The acyl carrier protein AcpXL poses a problem of mixed chemistry: its helices expose nonpolar side chains among charged, mostly acidic ones. An antibody must cover the greasy surface while accommodating polar groups that are costly to take out of water.

Target sequence: MVNRDAVMEYILSCLRETLENGPEVKPDSDLVNDLGLESIRVLDLLMKLEDEFDISIPINILLDVRTPEQLLNALIPHLEKAHGTL

Starting antibody Fv: VH: EVQLVESGGGLVQPGGSLRLSCAASGFTFSDYDMNWVRQAPGKGLEWVGEISSKAWSYTTHYAESVKGRFTISRDDSKNSLYLQMNSLKTEDTAVYYCARLDLIMTEDGFKLFGFDPWGQGTTVTVSS VL: DIVMTQTPLSLSVTPGQPASISCKSSQSFSKRQSKLLLNWVLQKPGQSPQRLIYELSKRASGVPDRFSGSGSGTDFTLKISRVEAEDVGVYYCMQFLSGKTFGQGTKLEIK

Predicted starting complex, target first:
């Protein structure tokens, strides 16, 4: 079911799929400095999240997001609107 | 009217350095990721590297063949993209193109139109 | 990085005949990734490269409808239904999924 841990695990798994033999992916890994993510990969991740959780995510939430944990926190209002309290 | 013009190519010896420039016009330069692509004589296209837009914090990525030797930078106030090439090798001989990544973000996702425009290219020759 | 492998590397075609260029990726693309992240680029003799097909199958402005792109997974194809003299040049497939890499190019010539 949808809960914070399940969503975090999904985010981390998507990032690990994107990064072939890349660095370890943790909730506090910096998407740019630690993981080296390109803009297209971040946009692809958002679209995967929209599809997986059947939500609509404004792209401007990325202005303040640097880590998977920050991404999850930015998604919470949208997830709760769609699925109830996590 | 959207245009890219490269300059700074020339003849340089192995181990030397060279700095290329790319002047942009006809679009809001700071909104776009910018790329360098090269083509060795008689060969295909090879991506060299990129620098992201202001929105993506100007991060850079490089092809493995140039990592550690080449540095991409930009100056949005001058609508200019740069390629600093150090420790040049004969295999770096190529025409160097700058290219804009035509990527548009929308409320429903993004559209990736690919590289457009491309500049006319500037020739770098690395020879003893 | 993803390797894009084109076949054939050279193609000589009688005007009016079809042409087909294959591009294989070293990694599989999901259906969505294929539709968003696969391009074709054309370089005519003596010119800079130019956008031909974006988002797998969409023609760039000014590209005739005799050009079509398709594919999924690891296999992508550019087709020209009736080759014309203006179609001479080198065709490159390109991917944006992991890094940005081109195929080796396919040179199209008129017989």
């Amino acid at each position: 079911m949808v809960n914070r841990d399940a969503v975090m695990e999904y985010i981390l798994s998507c990032l690990r799929e994107t990064l072939e033999n890349g660095p370890e992916v943790k909730p506090d890994s910096d998407l740019v400095n630690d993981l080296g993510l390109e803009s297209i990969r971040v946009l692809d991740l958002l679209m995967k999240l929209e599809d997986e959780f059947d939500i609509s995510i404004p792209i401007n939430i990325l202005l303040d997001v640097r880590t998977p944990e920050q991404l999850l926190n930015a998604l919470i209002p949208h997830l709760e609107k769609a699925h109830g309290t996590l | 009217e959207v245009q890219l013009v490269e300059s700074g190519g020339g003849l340089v010896q192995p181990g030397g350095s060279l700095r290329l420039s790319c002047a942009a016009s006809g679009f809001t330069f700071s909104d776009y990721d910018m790329n360098w692509v090269r083509q060795a004589p008689g060969k295909g296209l090879e991506w060299v590297g990129e620098i992201s837009s202001k929105a993506w914090s100007y991060t850079t990525h490089y092809a493995e063949s140039v990592k550690g030797r080449f540095t991409i930078s930009r100056d949005d106030s001058k609508n200019s993209l740069y390629l600093q090439m150090n420790s040049l090798k004969t295999e770096d001989t190529a025409v160097y193109y700058c290219a804009r990544l035509d990527l548009i973000m929308t409320e429903d996702g993004f559209k990736l139109f690919g590289f457009d425009p491309w500049g006319q290219g500037t020739t770098v020759t690395v020879s003893s | 990085d993803i390797v894009m492998t084109q076949t054939p590397l050279s193609l000589s075609v009688t005007p009016g005949q079809p042409a087909s260029i294959s591009c294989k990726s070293s990694q599989s693309f999901s259906k969505r990734q294929s539709k968003l992240l696969l391009n074709w680029v054309l370089q005519k003799p003596g010119q800079s490269p130019q956008r031909l097909i974006y988002e797998l199958s969409k023609r760039a402005s000014g590209v005739p409808d005799r050009f079509s792109g398709s594919g999924s997974g690891t296999d992508f194809t550019l087709k020209i239904s009736r080759v014309e003299a203006e179609d001479v040049g080198v065709y490159y497939c390109m991917q944006f999924l992991s890094g940005k890499t081109f195929g080796q190019g396919t040179k199209l010539e008129i017989k």

All structures and outcomes here are computed, and none has experimental support. Antibody residues are marked heavy or light, and all others belong to the target. Numbering is sequential along each chain.

## Step 1: Light 31 and 38

Light Lys31Asp and Leu38Ile change two CDR-L1 residues without steady target contact. Predicted binding is improved, and both swaps are kept. Neither new residue engages the target, but light Arg32 gains a hydrogen bond to the Met47 backbone and light Leu97 meets Asp44, while heavy Leu101 leaves Ile40. The benefit may be indirect, through loop positioning.

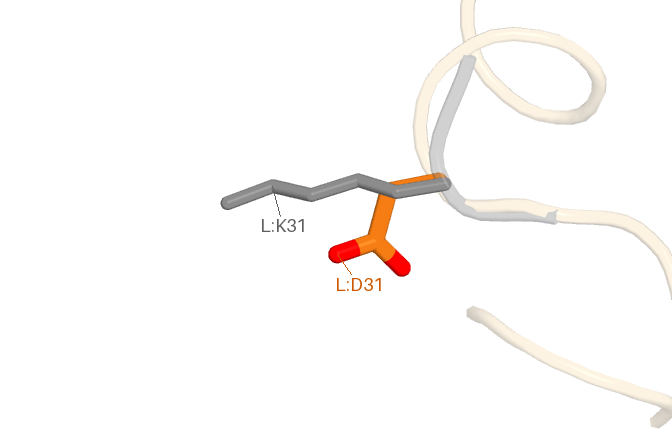
Light Lys31Asp, overlaid on the new pose, with the old side chain gray and the new orange; target residues, blue elsewhere, are too distant to appear. Each close-up shows one of several predicted models, with close polar atoms joined by dashes; the text follows the consensus of the predictions, so the two can differ.

## Step 2: Heavy 112, light 33

Heavy Leu112Ile alters a residue grazing Ile40, and light Gln33Arg replaces a hydrogen-bond partner of Asp44. The predicted effect is strongly negative. The isoleucine still grazes Ile40, but the arginine lies against Met47 instead of pairing with Asp44. The lost bond is a plausible cause.

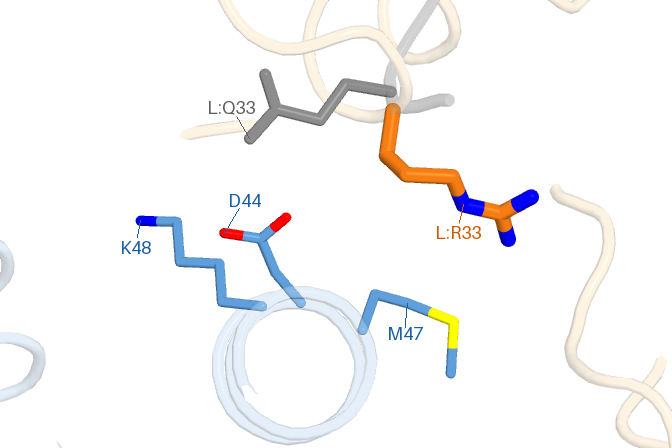
Light Gln33Arg with Asp44, Met47 and Lys48.

## Step 3: Heavy 56, light 97

Heavy Trp56Phe shrinks a ring covering Val32, Ser39 and Val42. Light Leu97Arg replaces a residue that touches Asp44 and bonds through its backbone to Arg41. The pair underperforms in silico. Phenylalanine trades Val32 for Leu43 and Leu62, while the arginine keeps the backbone bond but may be repelled by Arg41. Light Gln33 also loses its bond to Asp44.

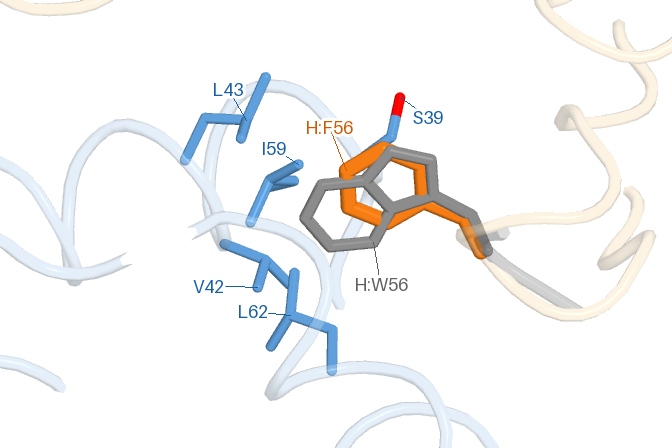
Heavy Trp56Phe, overlaid on the new pose, with Ser39, Val42, Leu43 and Leu62.

## Step 4: Heavy 107, light 33

Heavy Glu107Trp enlarges a residue with no steady contact, and light Gln33Ile removes the amide bonded to Asp44. Predicted binding is sharply reduced. No reliable complex emerges, so isoleucine's inability to supply that bond is only a possible explanation.

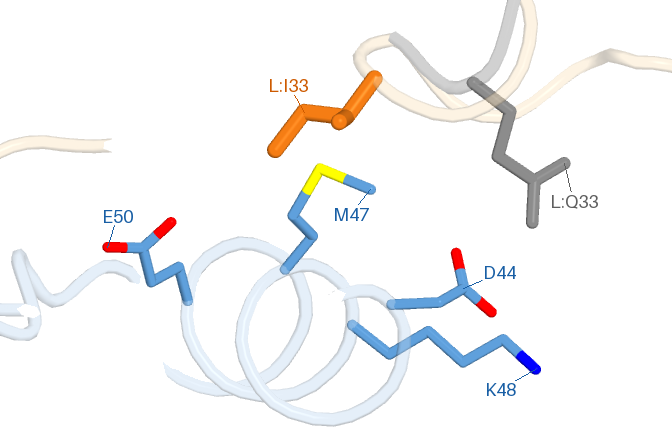
Light Gln33Ile, placed on the earlier pose, near Asp44, Met47 and Lys48.

## Step 5: Heavy 56, light 100

Heavy Trp56Phe, over Val32, Ser39 and Val42, accompanies light Lys100Arg, at a salt bridge to Glu38. The combination is computed to be unfavorable. Arginine keeps the bridge and adds Ile40, while phenylalanine exchanges Val32 for Leu62. The smaller ring may span this junction of loop and helix less well.

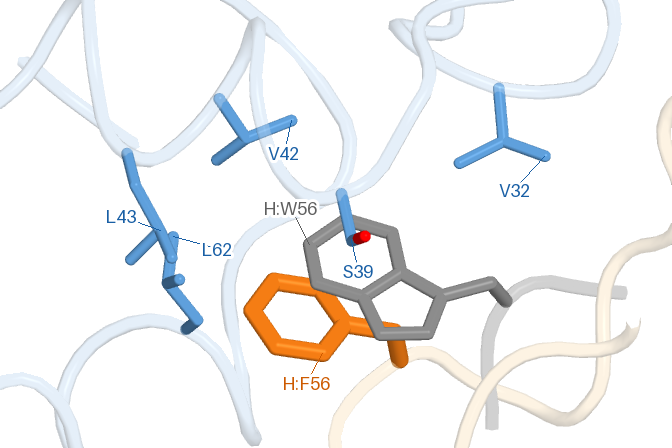
Heavy Trp56Phe among Val32, Ser39, Val42 and Leu62.

## Step 6: Heavy 109 and 110, light 32 and 38

Heavy Gly109Ile changes a residue skimming Ile59, and heavy Phe110Tyr one covering Leu43 and Met47. Light Arg32Lys shortens the partner of Met47, Glu50 and Asp51, while light Ile38Leu reverts a noncontacting position. The variant outperforms the best design so far in silico, and all four swaps carry forward.

Tyrosine covers Leu43 and Ile59. Lysine loses the bond to the Met47 backbone but keeps both salt bridges, and heavy Ser57 gains a hydrogen bond to Asn33. Better nonpolar fit with charge pairing preserved may explain the gain, though no swap is isolated.

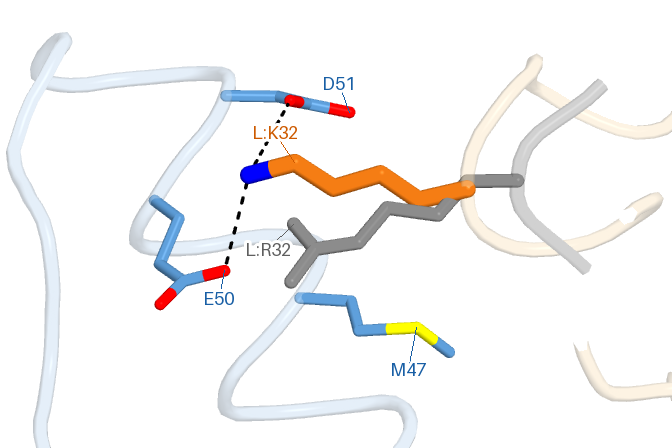
Light Arg32Lys with the target's Met47, Glu50 and Asp51.

## Step 7: Heavy 56 and 107

Heavy Trp56Tyr changes the ring now resting on Val32, Glu38, Ser39 and Val42. Heavy Glu107Arg reverses the charge of a residue bonded to Asn60, backbone to backbone. Predicted binding is reduced. That bond, which needs no particular side chain, survives, so tyrosine's loss of Val42 is the likelier cause.

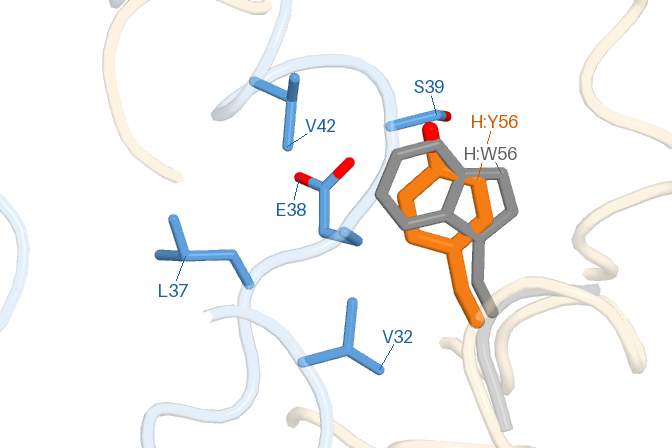
Heavy Trp56Tyr beside Val32, Glu38, Ser39 and Val42.

## Step 8: Heavy 33, 106 and 110, light 33

The swaps are heavy Asp33Thr near Glu38, heavy Thr106Ile at the edge of Ile59, heavy Tyr110Phe over Leu43 and Ile59, and light Gln33Trp at the Asp44 bond. Together they are computed to be highly unfavorable. No dependable pose remains to inspect, although a bulky indole may fit poorly where the amide sat.

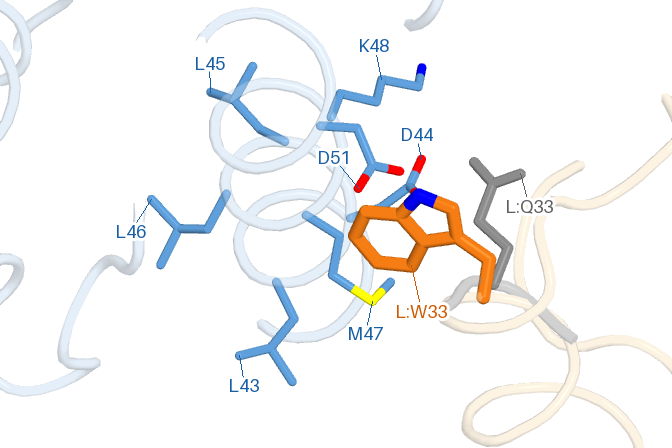
Light Gln33Trp, placed on the earlier pose, near Asp44, Met47 and Lys48.

## Step 9: Heavy 56 and 105, light 32 and 96

Heavy Trp56Lys removes the ring spanning Val32 and Val42, and heavy Met105Ile alters the cover of Leu43 and Ile59. Light Lys32Trp removes the charge facing Glu50 and Asp51, and light Phe96Val shrinks a partner of Ile40 and Arg41. The variant greatly underperforms in silico. Its pose is uncertain, and with four contacts disturbed, blame cannot be apportioned.

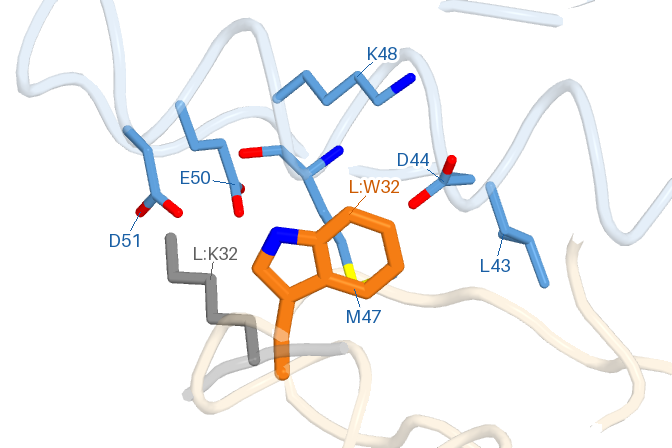
Light Lys32Trp, placed on the earlier pose, near the target's Met47, Glu50 and Asp51.

## Step 10: Heavy 56, 103 and 110, light 97

Three swaps recur: heavy Trp56Phe at the Val32 and Val42 patch, heavy Tyr110Phe at Leu43 and Ile59, and light Leu97Arg at Arg41. Heavy Leu103Ile changes a residue brushing Ser39, Ile40 and Leu43. Predicted binding is much reduced. Heavy Phe56 misses Val42, light Arg97 lacks the Arg41 bond, and heavy Glu107 releases Asn60. These losses probably add up.

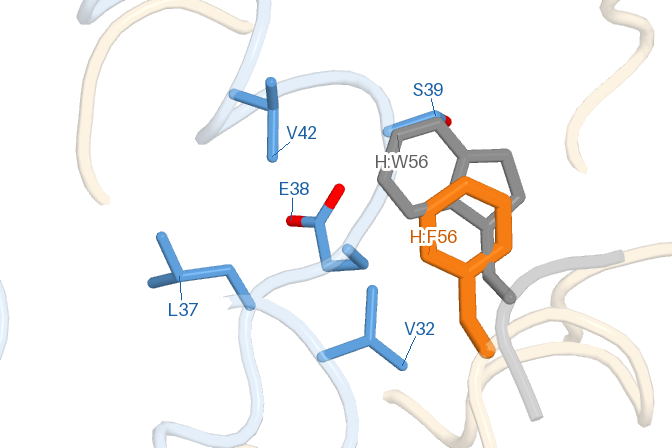
Heavy Trp56Phe with Val32, Glu38, Ser39 and Val42.

## Step 11: Heavy 50 and 57, light 96 and 100

Heavy Glu50Lys reverses a charge near Glu38, and heavy Ser57Met removes the hydrogen-bond partner of Asn33. Light Phe96Ile alters a contact with Ile40 and Arg41, and light Lys100His a faint one with Glu38 and Ile40. The predicted effect is negative. Heavy Lys50 forms a salt bridge to Glu38 and methionine reaches Val32, apparently too little to offset lost bonds to Asn33 and Arg41 and looser cover of Ile40.

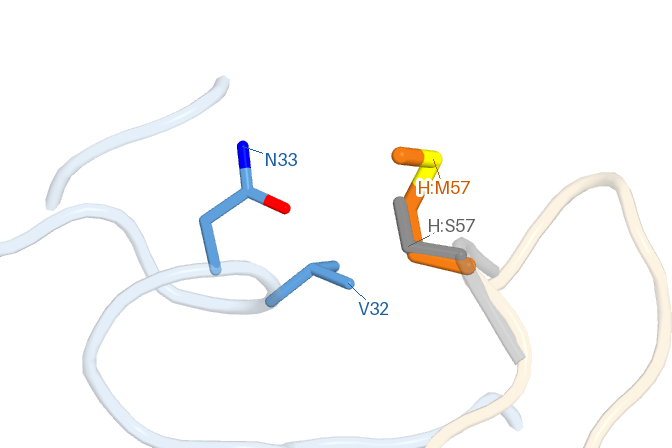
Heavy Ser57Met beside Val32 and Asn33.

## Step 12: Heavy 59, light 37

Heavy Thr59Gln lengthens a residue against Gly36, and light Leu37Lys charges one that skims Ile40, Asp44 and Met47. The pair underperforms by a wide margin in silico. Glutamine bonds to the Val32 backbone and lysine pairs with Asp44, but heavy Trp56 trades Val32 and Glu38 for Leu43. The new bonds may not repay the cost of dehydrating these polar groups.

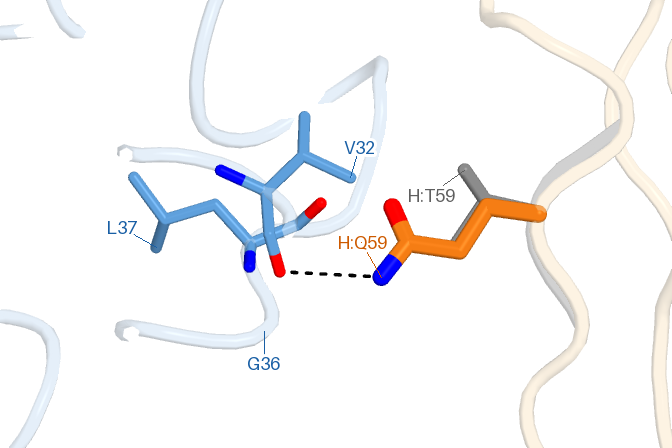
Heavy Thr59Gln, overlaid on the new pose, with Val32, Gly36 and Leu37.

## Step 13: Light 37 and 96

Light Leu37Tyr enlarges that same loose neighbor of Ile40, Asp44 and Met47, while light Phe96Met replaces a partner of Ile40 and Arg41. The result is computed to be very unfavorable. Tyrosine adds packing and hydrogen bonds at Ile40 and Asp44, and methionine keeps Ile40 but loses the Arg41 bond. Heavy Ser57 also releases Asn33, so the added bulk may disturb the wider fit.

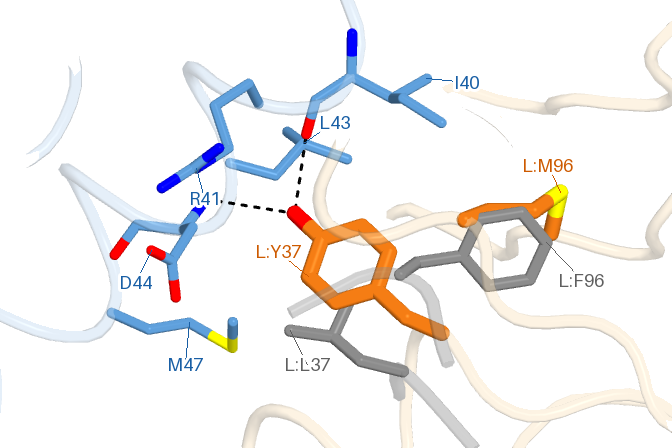
Light Leu37Tyr and Phe96Met with Ile40, Arg41, Asp44 and Met47.

## Step 14: Heavy 109, light 100

Heavy Ile109Thr and light Lys100Asp change marginal contacts, the first with Ile59, the second with Glu38 and Ile40. The predicted effect is positive, and both join the best design so far. Threonine still skims Ile59, aspartate has no steady partner, and light Leu36 gains Leu43. These small differences do not clearly explain the gain.

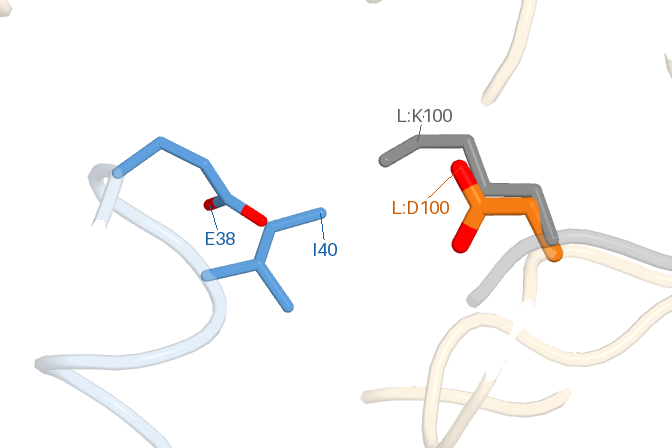
Light Lys100Asp near Glu38 and Ile40.

## Step 15: Heavy 56, 107 and 109, light 100

Heavy Trp56Phe, at the Val32 and Val42 patch, comes with heavy Glu107Pro at the Asn60 bond, heavy Thr109Arg beside Ile59, and light Asp100Lys at a noncontacting position. Predicted binding is reduced. The Asn60 and Ile59 contacts persist and lysine bridges to Glu38, but phenylalanine misses Val42, again suggesting too small a ring.

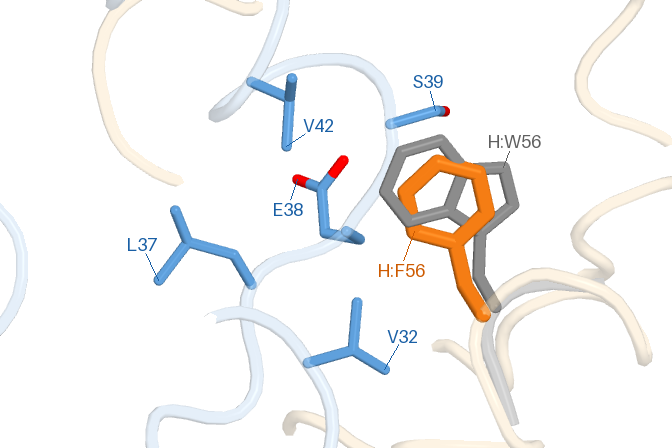
Heavy Trp56Phe beside Val32, Glu38, Ser39 and Val42.

## Step 16: Heavy 101 and 103, light 37 and 97

Heavy Leu101Phe changes a residue pressed against Ile40, heavy Leu103Ile and light Leu37Val two that graze it, and light Leu97Phe a backbone partner of Arg41. The predicted effect is markedly negative. Valine reaches Ile40 and light Phe97 lies on Arg41 and Asp44, but both heavy positions disengage and heavy His61 loses its Gly36 bond. Shape around Ile40 seems to matter beyond hydrophobicity.

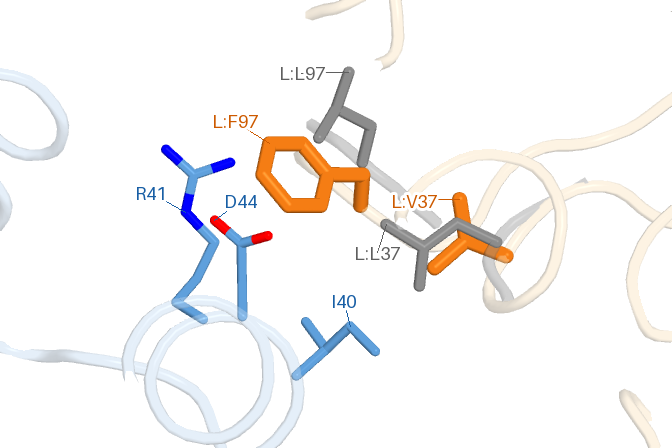
Light Leu97Phe and Leu37Val, overlaid on the new pose, with Ile40, Arg41 and Asp44.

## Step 17: Heavy 107, light 32

Heavy Glu107Asp shortens the backbone partner of Asn60, and light Lys32Ser replaces the residue crossing Met47 to Glu50 and Asp51. Predicted binding is greatly reduced. The Asn60 bond holds, and serine touches Met47 and hydrogen-bonds to Asp51, but both salt bridges vanish. This acidic pair probably needs a positive partner.

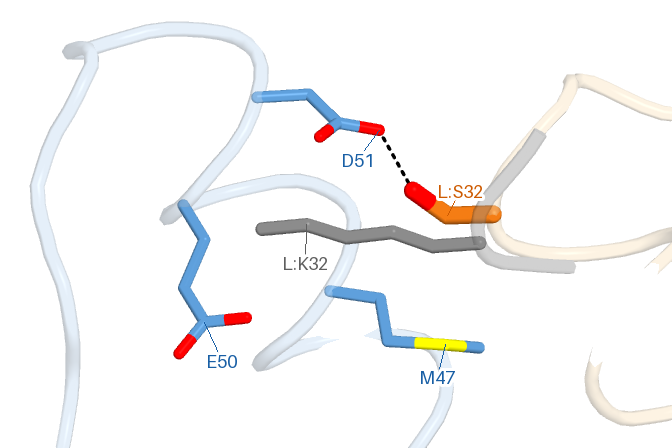
Light Lys32Ser with the target's Met47, Glu50 and Asp51.

## Step 18: Heavy 56 and 105, light 29 and 97

Heavy Trp56Tyr alters the ring over Val32 and Val42, and heavy Met105Glu charges the cover of Leu43 and Ile59. Light Phe29Leu changes a noncontacting residue, and light Leu97Phe a partner of Arg41. The variant underperforms badly in silico. The pose shifts, leaving tyrosine on Ser39, Ile59 and Leu62, although the Arg41 bond persists. Glutamate remains against Leu43 and Ile59, a likely costly setting for a carboxylate.

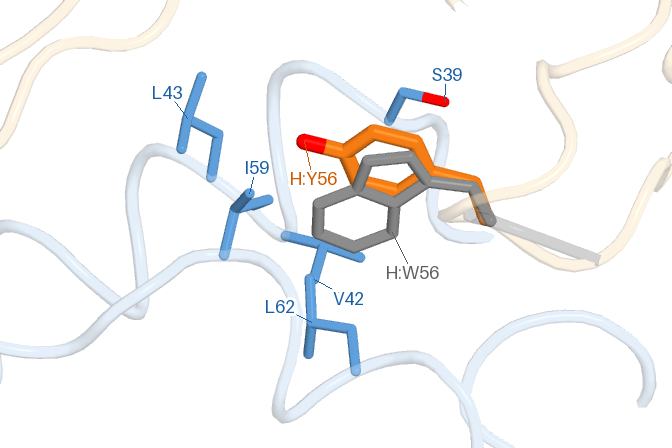
Heavy Trp56Tyr, overlaid on the new pose, with Ser39, Ile59 and Leu62.

## What the predictions favor

The best design is that of step 14, far ahead of the start in predicted binding. Its net changes are heavy Gly109Thr and Phe110Tyr, and light Lys31Asp, Arg32Lys and Lys100Asp.

Final sequence: VH: EVQLVESGGGLVQPGGSLRLSCAASGFTFSDYDMNWVRQAPGKGLEWVGEISSKAWSYTTHYAESVKGRFTISRDDSKNSLYLQMNSLKTEDTAVYYCARLDLIMTEDTYKLFGFDPWGQGTTVTVSS VL: DIVMTQTPLSLSVTPGQPASISCKSSQSFSDKQSKLLLNWVLQKPGQSPQRLIYELSKRASGVPDRFSGSGSGTDFTLKISRVEAEDVGVYYCMQFLSGDTFGQGTKLEIK

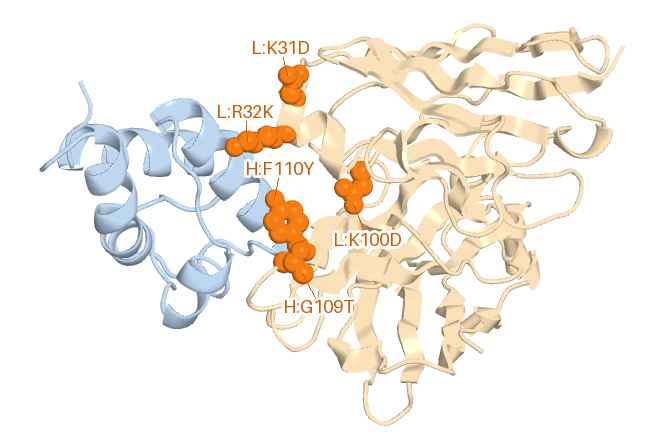
The final complex, target pale blue and antibody pale orange, with side chains that differ from the start as orange spheres.

Because swaps always come in groups, preferences at single positions are inferences. The predictions favor a largely nonpolar center: heavy Leu101, heavy Leu112 and light Phe96 around Ile40, heavy Met105 and Tyr110 over Leu43 and Ile59, and light Leu36 on Leu43 and Met47. At heavy 56 they favor tryptophan, broad enough to span Val32 and Val42.

Around this center they favor a positive side chain at light 32 facing the target's Glu50 and Asp51, glutamine at light 33 for Asp44, a small hydroxyl at heavy 57 for Asn33, and backbone bonds to Arg41 and Asn60. They disfavor smaller rings at heavy 56, charge against the nonpolar patch, and extra bulk or charge at light 37. A salt bridge to Glu38 appears dispensable, and not worth the loss of existing packing or hydrogen bonds.